Mutating a nanobody against a CDC27 family protein

The target is a CDC27 family protein from an unclassified Lebetimonas, possibly a single domain of it: MTLAKNYYKNGDYENALKWAKNANLQNKNKPESWIIVAKSLYKLNQKQKAIKILKIYYDYTKNKDILNIIERMKNGETF

The starting binder is a nanobody, numbered sequentially along its chain: QVQLVQSGGGLVQAGGSLRLSCAASVRNSDIDLFGWYRQAPGKQRELVADILFGVIIRYADSGKGRFTISRDNAKNTVYLQMNRLKPEDTAVYYCHAELFTGSPNEAWGQGTQVTVSS

In silico complex, binder last:
Amino acid sequence: MTLAKNYYKNGDYENALKWAKNANLQNKNKPESWIIVAKSLYKLNQKQKAIKILKIYYDYTKNKDILNIIERMKNGETF
Amino acid sequence: QVQLVQSGGGLVQAGGSLRLSCAASVRNSDIDLFGWYRQAPGKQRELVADILFGVIIRYADSGKGRFTISRDNAKNTVYLQMNRLKPEDTAVYYCHAELFTGSPNEAWGQGTQVTVSS
């Protein structure tokens, strides 16, 4: 997880995505890794896929913080 | 390019069972969203079941409790077990894979007809 955060901070969104996906395989209950997956896709011009993933995760967890991120992405906000 | 090869399907009596298989040309871990859709004549293609990142399973209401999605990562394969089939399950069933950063970023299987007679 820390590795994915560092890649994201440094603008390496493909590696951030790769390592955040790997963290999800180990613990699907950590929203941070799911958020990094979606933010990385958003930065890679895959906005609709980022929103799709967050909607699936919201339906699974009912984590209301995820709804906020979805709306911010729909509104074109910078991450 | 991801290729998806389906097997299974056919004609079955109502109440019967079928198992659909879909083998991918890449590892299951390389597929971000892997699952099954179906399309009946005159209807839009609809989700049946899928698996996101290998960890979150979704089922459409129409098959919930009767259909089970599973995978065999050693064979790069996803399965759909369909039990207690009804005539309304009659459709062409499609395997689907999404690779969120790949190009192309999705693939469809060739489709297989499932026909459930009363």

All structures and binding effects described here are computed predictions, and none is a measurement.

Should V55G, N105D and E106D be made together, recognition of the target is predicted to continue about unaltered. In CDR2, glycine gives up Val55's packing against target Leu25, Lys28 and Trp34. In CDR3, Asp105 adds a salt bridge to target Lys49, while position 106 stays out of contact. Loss and gain may cancel, and the starting design remains the running best.

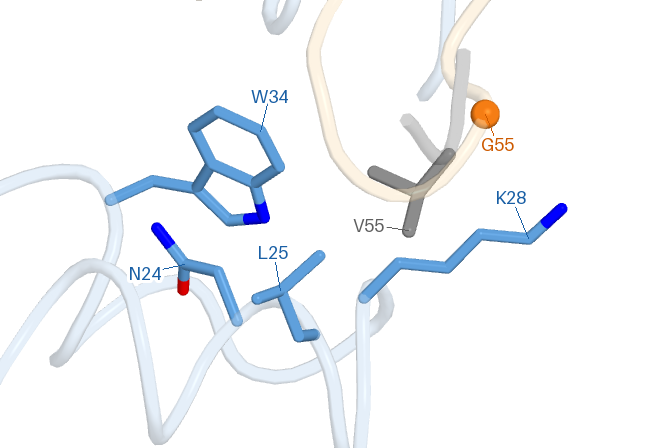
V55G near target Leu25, Lys28 and Trp34, with the old side chain gray, the new one orange and target residues blue. Throughout, dashed lines are the polar contacts of just the one model drawn; only those that persist from model to model count as bonds in the text.

Following D32P, V55Y and F100L, the modelled complex is far less stable. The mutations remove CDR1's salt bridge from Asp32 to target Lys21, enlarge position 55, and shrink Phe100, which lay against target Leu41, Lys49 and Ile53. No reliable binding arrangement emerges, and the blame cannot be divided.

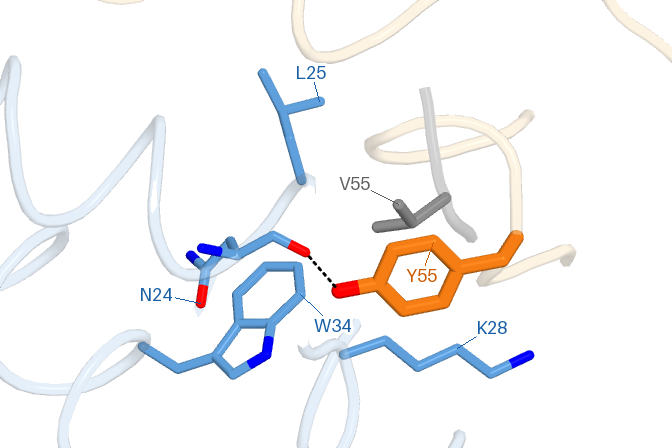
V55Y beside target Leu25, Lys28 and Trp34.

Under S29V, predicted affinity holds roughly steady. Neither serine nor valine at this CDR1 position keeps contact with the target. Binder Asp30 gains a salt bridge to target Lys21 and binder Thr101 leaves target Leu17, but the mutation is not kept.

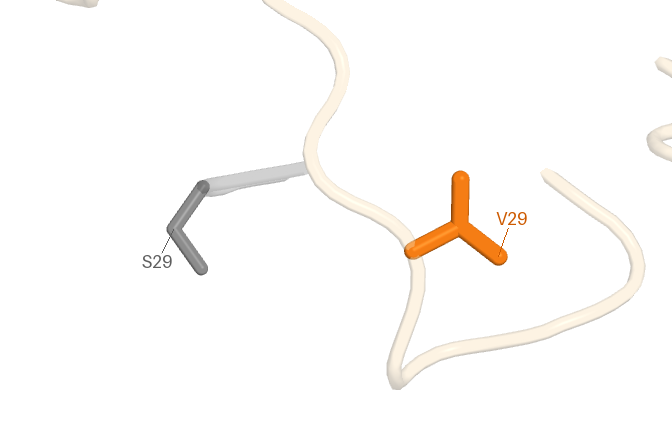
S29V, with the old binder laid onto the new pose and no target residue close enough to draw.

With L52S, E98A and F100W, the binder is expected to bind far less tightly, and it cannot be placed with confidence. Leu52 in CDR2 covered target Trp34, Ile53 and Ile56, and Glu98 in CDR3 paired with target Lys49 and Lys52. Losing that hydrophobic cover, losing the charge or enlarging the ring at 100 could each contribute.

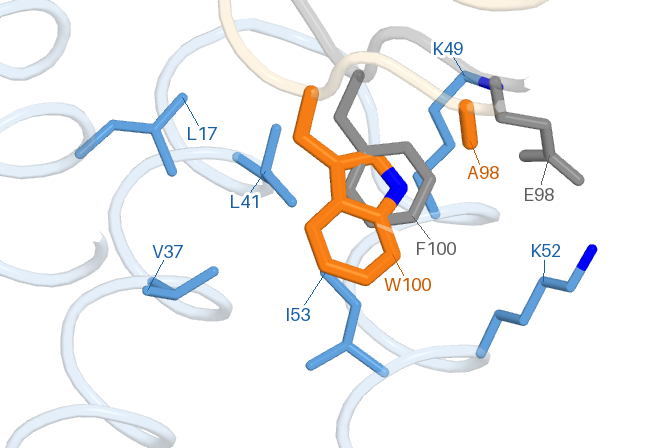
F100W and E98A among target Leu41, Lys49, Lys52 and Ile53.

Should D32A, F53V and N105R be made, predicted recognition deteriorates. Ala32 cannot form the salt bridge to target Lys21. Phe53 in CDR2 reached target Lys21, Trp34, Val37 and Ile53, whereas valine keeps only Trp34. Arg105 merely grazes target Gln46 and Lys49, where like charges may repel. The starting design still leads.

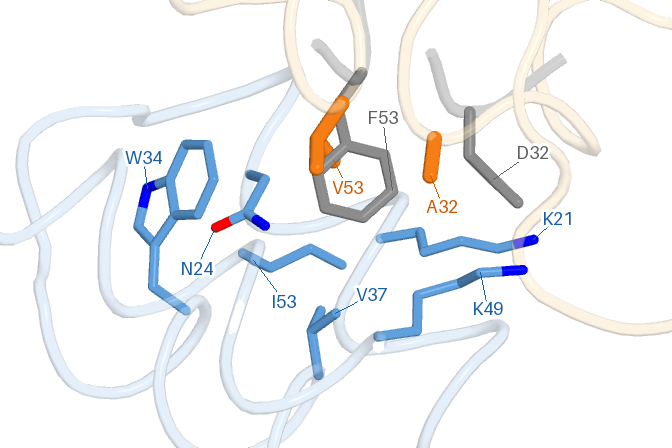
F53V and D32A with target Lys21, Trp34, Val37 and Ile53.

Following F53Q alone, the complex is predicted to be far more stable. Glutamine gives up target Val37 and Ile53 but still rests against Lys21 and Trp34, and its amide hydrogen-bonds to target Asn24 and the backbone of Lys21. Binder Val55 also gains a backbone hydrogen bond to target Lys28. The site apparently rewards a side chain that both packs and satisfies polar groups. This design becomes the running best.

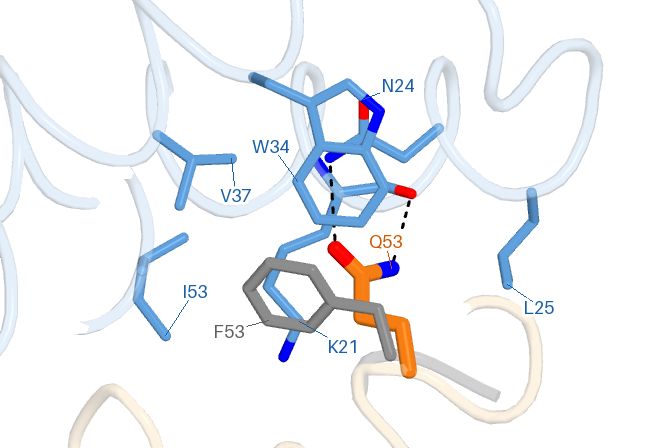
F53Q among target Lys21, Asn24, Trp34 and Val37.

Under N28F, computed affinity stays about level. This CDR1 position makes no lasting contact with either side chain, so the ring has nothing on the target to cover. A salt bridge appears between binder Arg58 and target Asp59 without changing the outcome, and the mutation is dropped.

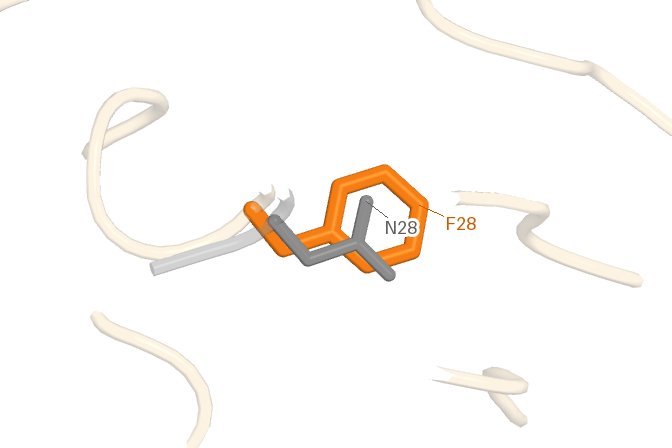
N28F, with no target residue near enough to be shown.

With L33P, V55E and F100A, the binder is expected to bind much less tightly and finds no convincing pose. Leu33 in CDR1 had been touching target Ile56, Val55 lay against target Lys28 and Trp34, and Phe100 now spanned target Leu17, Lys21, Val37, Leu41 and Ile53. Stripping so much hydrophobic surface at once is a plausible cause.

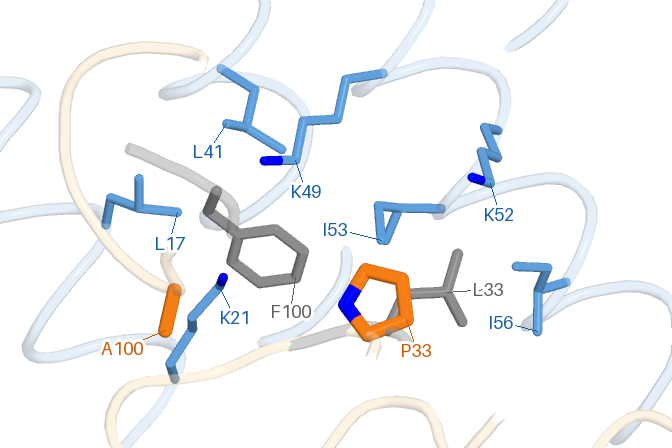
F100A and L33P with target Leu17, Leu41, Ile53 and Ile56.

Should F100L be made by itself, recognition is predicted to deteriorate. Leucine retains target Leu41 and Ile53 but misses Leu17, Lys21 and Val37, and binder Gln53 loses its hydrogen bond to the target Lys21 backbone. Being hydrophobic seems insufficient here, as the patch appears to need the ring's reach. Phe100 stays.

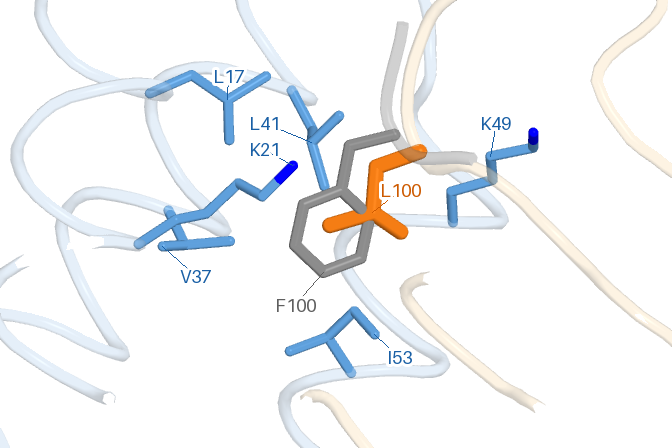
F100L facing target Leu17, Lys21, Val37, Leu41 and Ile53.

Following N105D, the modelled complex is more stable. Asparagine only brushed target Gln46 and Lys49, while the similarly sized aspartate forms a salt bridge with Lys49. That lysine also gains packing from binder Glu98 and a backbone hydrogen bond from binder Phe100. The added charge probably helps here, although it brought no net gain alongside the other mutations of the first step. The running best now carries F53Q and N105D.

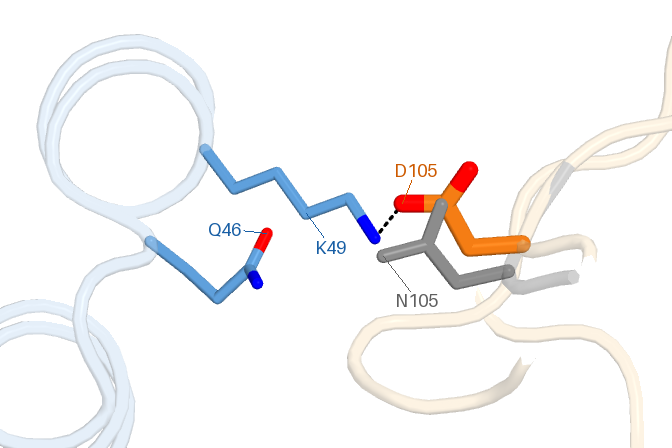
N105D next to target Gln46 and Lys49.

Under L99I, predicted affinity goes down. Leu99 in CDR3 made a backbone hydrogen bond to target Lys49, which Ile99 hardly reaches, and binder Glu98 stops packing against the same lysine. Isoleucine branches closer to the backbone and may shift the loop, so leucine is retained.

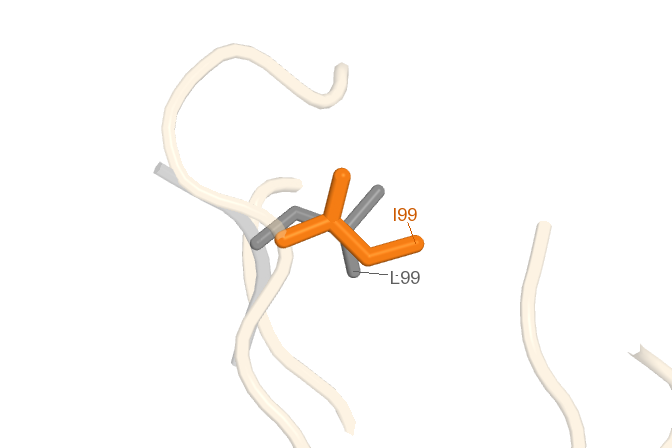
L99I, with no target residue within drawing range.

With S103Q, the binder is expected to bind far less tightly. Ser103 in CDR3 had no stable contact, and glutamine only skims target Gln46, which explains little. The losses lie in CDR2, where Leu52 leaves target Ile53, and Gln53 and Val55 lose their hydrogen bonds to target Lys21 and Lys28. The running best is unchanged.

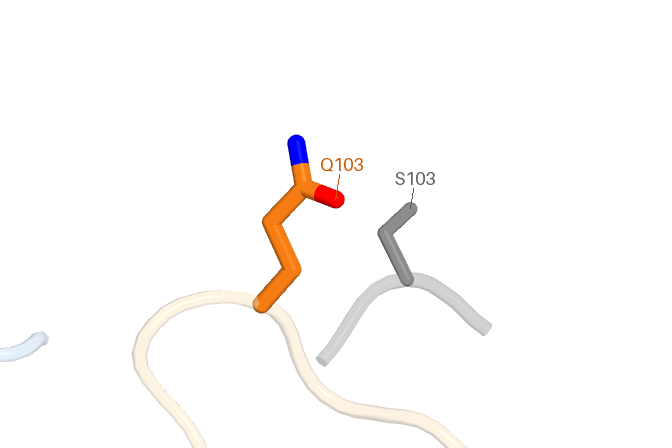
S103Q, with the old binder superposed on the new pose and no target residue close enough to draw.

Should T101N be made, predicted recognition deteriorates sharply. Thr101 in CDR3 lightly touched target Leu17, Leu41, Leu44 and Lys49, and asparagine is just as loosely placed near Leu17, Leu41 and Gln46. Its amide may suit these leucines poorly. Binder Leu52 again leaves target Ile53, and binder Gln53 loses its bond to the target Lys21 backbone. Threonine stays.

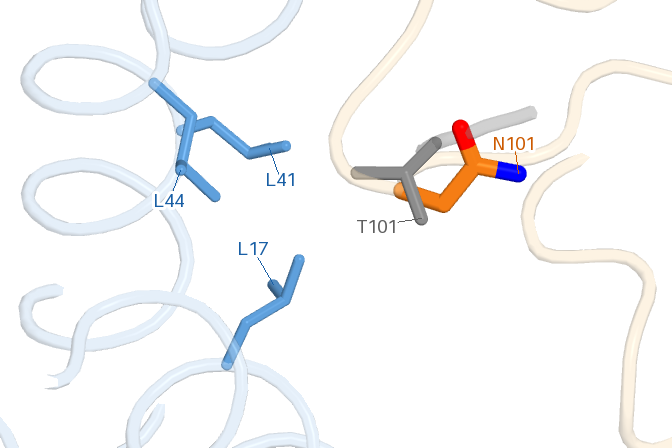
T101N near target Leu17, Leu41 and Leu44.

Following V55I, R58Y and S103Q, the complex is predicted to be more stable. Ile55 keeps valine's contacts with target Lys28 and Trp34 and extends to Asn24 and Leu25. In CDR2, Tyr58 lies against target Asp59 as well as the Ile56 that arginine touched. Framework Tyr37 gains a hydrogen bond to target Lys52, though binder Asp105 loses its salt bridge. Gln103 still only skims target Gln46 and, given its earlier result, may simply be tolerated here. All three mutations join the running best.

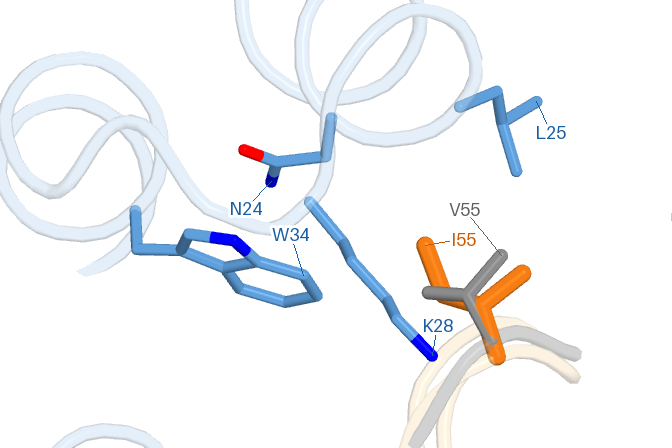
V55I against target Asn24, Leu25, Lys28 and Trp34.

Under the reversions Q53F, Y58R and Q103S, computed affinity goes down. Phe53 packs widely, including on target Leu25, Val37 and Ile53, but cannot make glutamine's hydrogen bonds. Arg58 loses target Asp59, and Ser103 is out of contact. The result agrees with the earlier preference for Gln53 without isolating it, and the reversions are discarded.

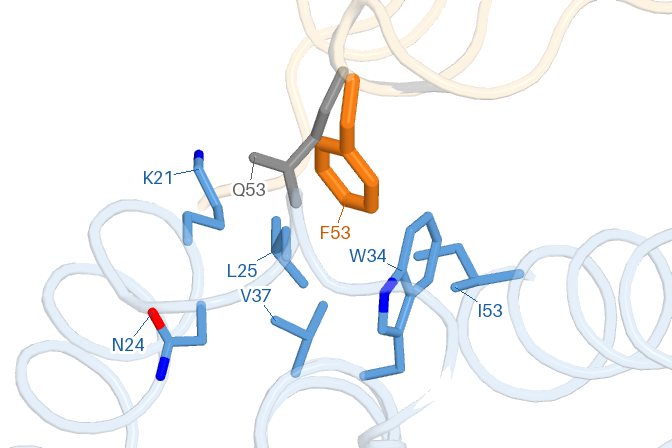
Q53F among target Lys21, Asn24, Trp34 and Ile53.

With Y58R alone, the binder is expected to bind less tightly. Arginine keeps target Ile56 but not Asp59, despite their opposite charges. Target Lys52 also loses its packing with binder Leu33, its hydrogen bond with Tyr37 and its salt bridge with Asp50. Tyr58 therefore contributes in its own right, perhaps by holding this side of the nanobody in place.

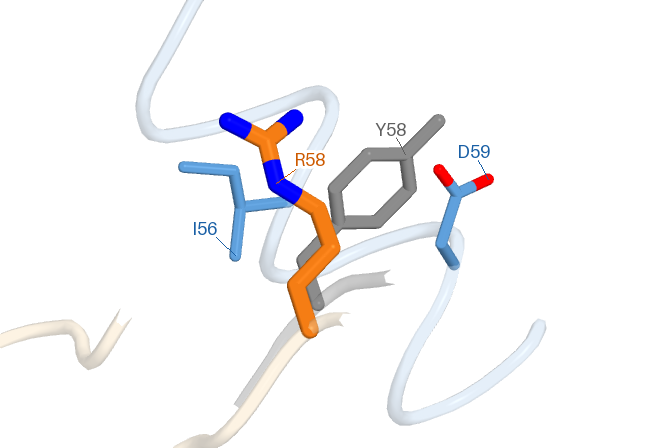
Y58R beside target Ile56 and Asp59.

The best design overall carries F53Q, V55I, R58Y, S103Q and N105D. It is predicted to bind far better than the start, with a confidently modelled interface: QVQLVQSGGGLVQAGGSLRLSCAASVRNSDIDLFGWYRQAPGKQRELVADILQGIIIYYADSGKGRFTISRDNAKNTVYLQMNRLKPEDTAVYYCHAELFTGQPDEAWGQGTQVTVSS

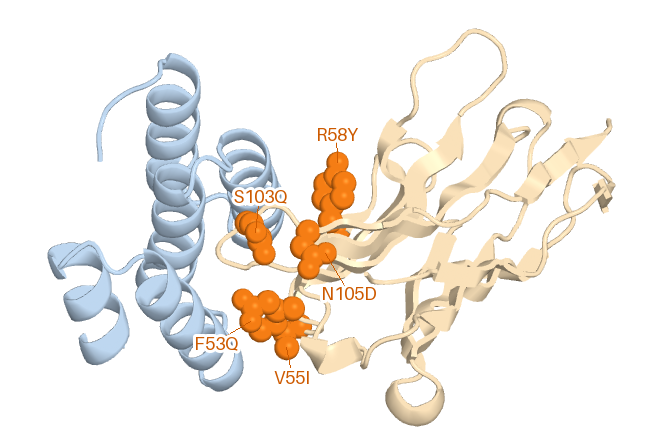
The whole final complex, with the target pale blue, the binder pale orange and side chains that differ from the start as orange spheres.

The predictions favor a binder that covers the hydrophobic faces of the target's helices and pairs with the surrounding lysines. Phenylalanine at binder position 100 spans target Leu17, Val37, Leu41 and Ile53, while the hydrophobic Leu52, Ile55 and Ile56 of the binder gather around target Trp34. Position 53 favors glutamine, which hydrogen-bonds to target Lys21 and Asn24, and position 58 favors tyrosine against target Ile56 and Asp59. The binder's acidic residues meet the lysines: Asp32 pairs with Lys21, Asp50 with Lys52, and Glu98 with Lys49 and Lys52. Aspartate is also favored at 105, although its salt bridge does not persist in the final model.

The predictions discourage shrinking the ring at 100, restoring phenylalanine at 53 or arginine at 58, and disturbing CDR3 with isoleucine at 99 or asparagine at 101. Glutamine at 103 is costly alone and appears acceptable only in the company of Ile55 and Tyr58. The hydrophobic side chains tried at 28 and 29 miss the target and offer no predicted gain.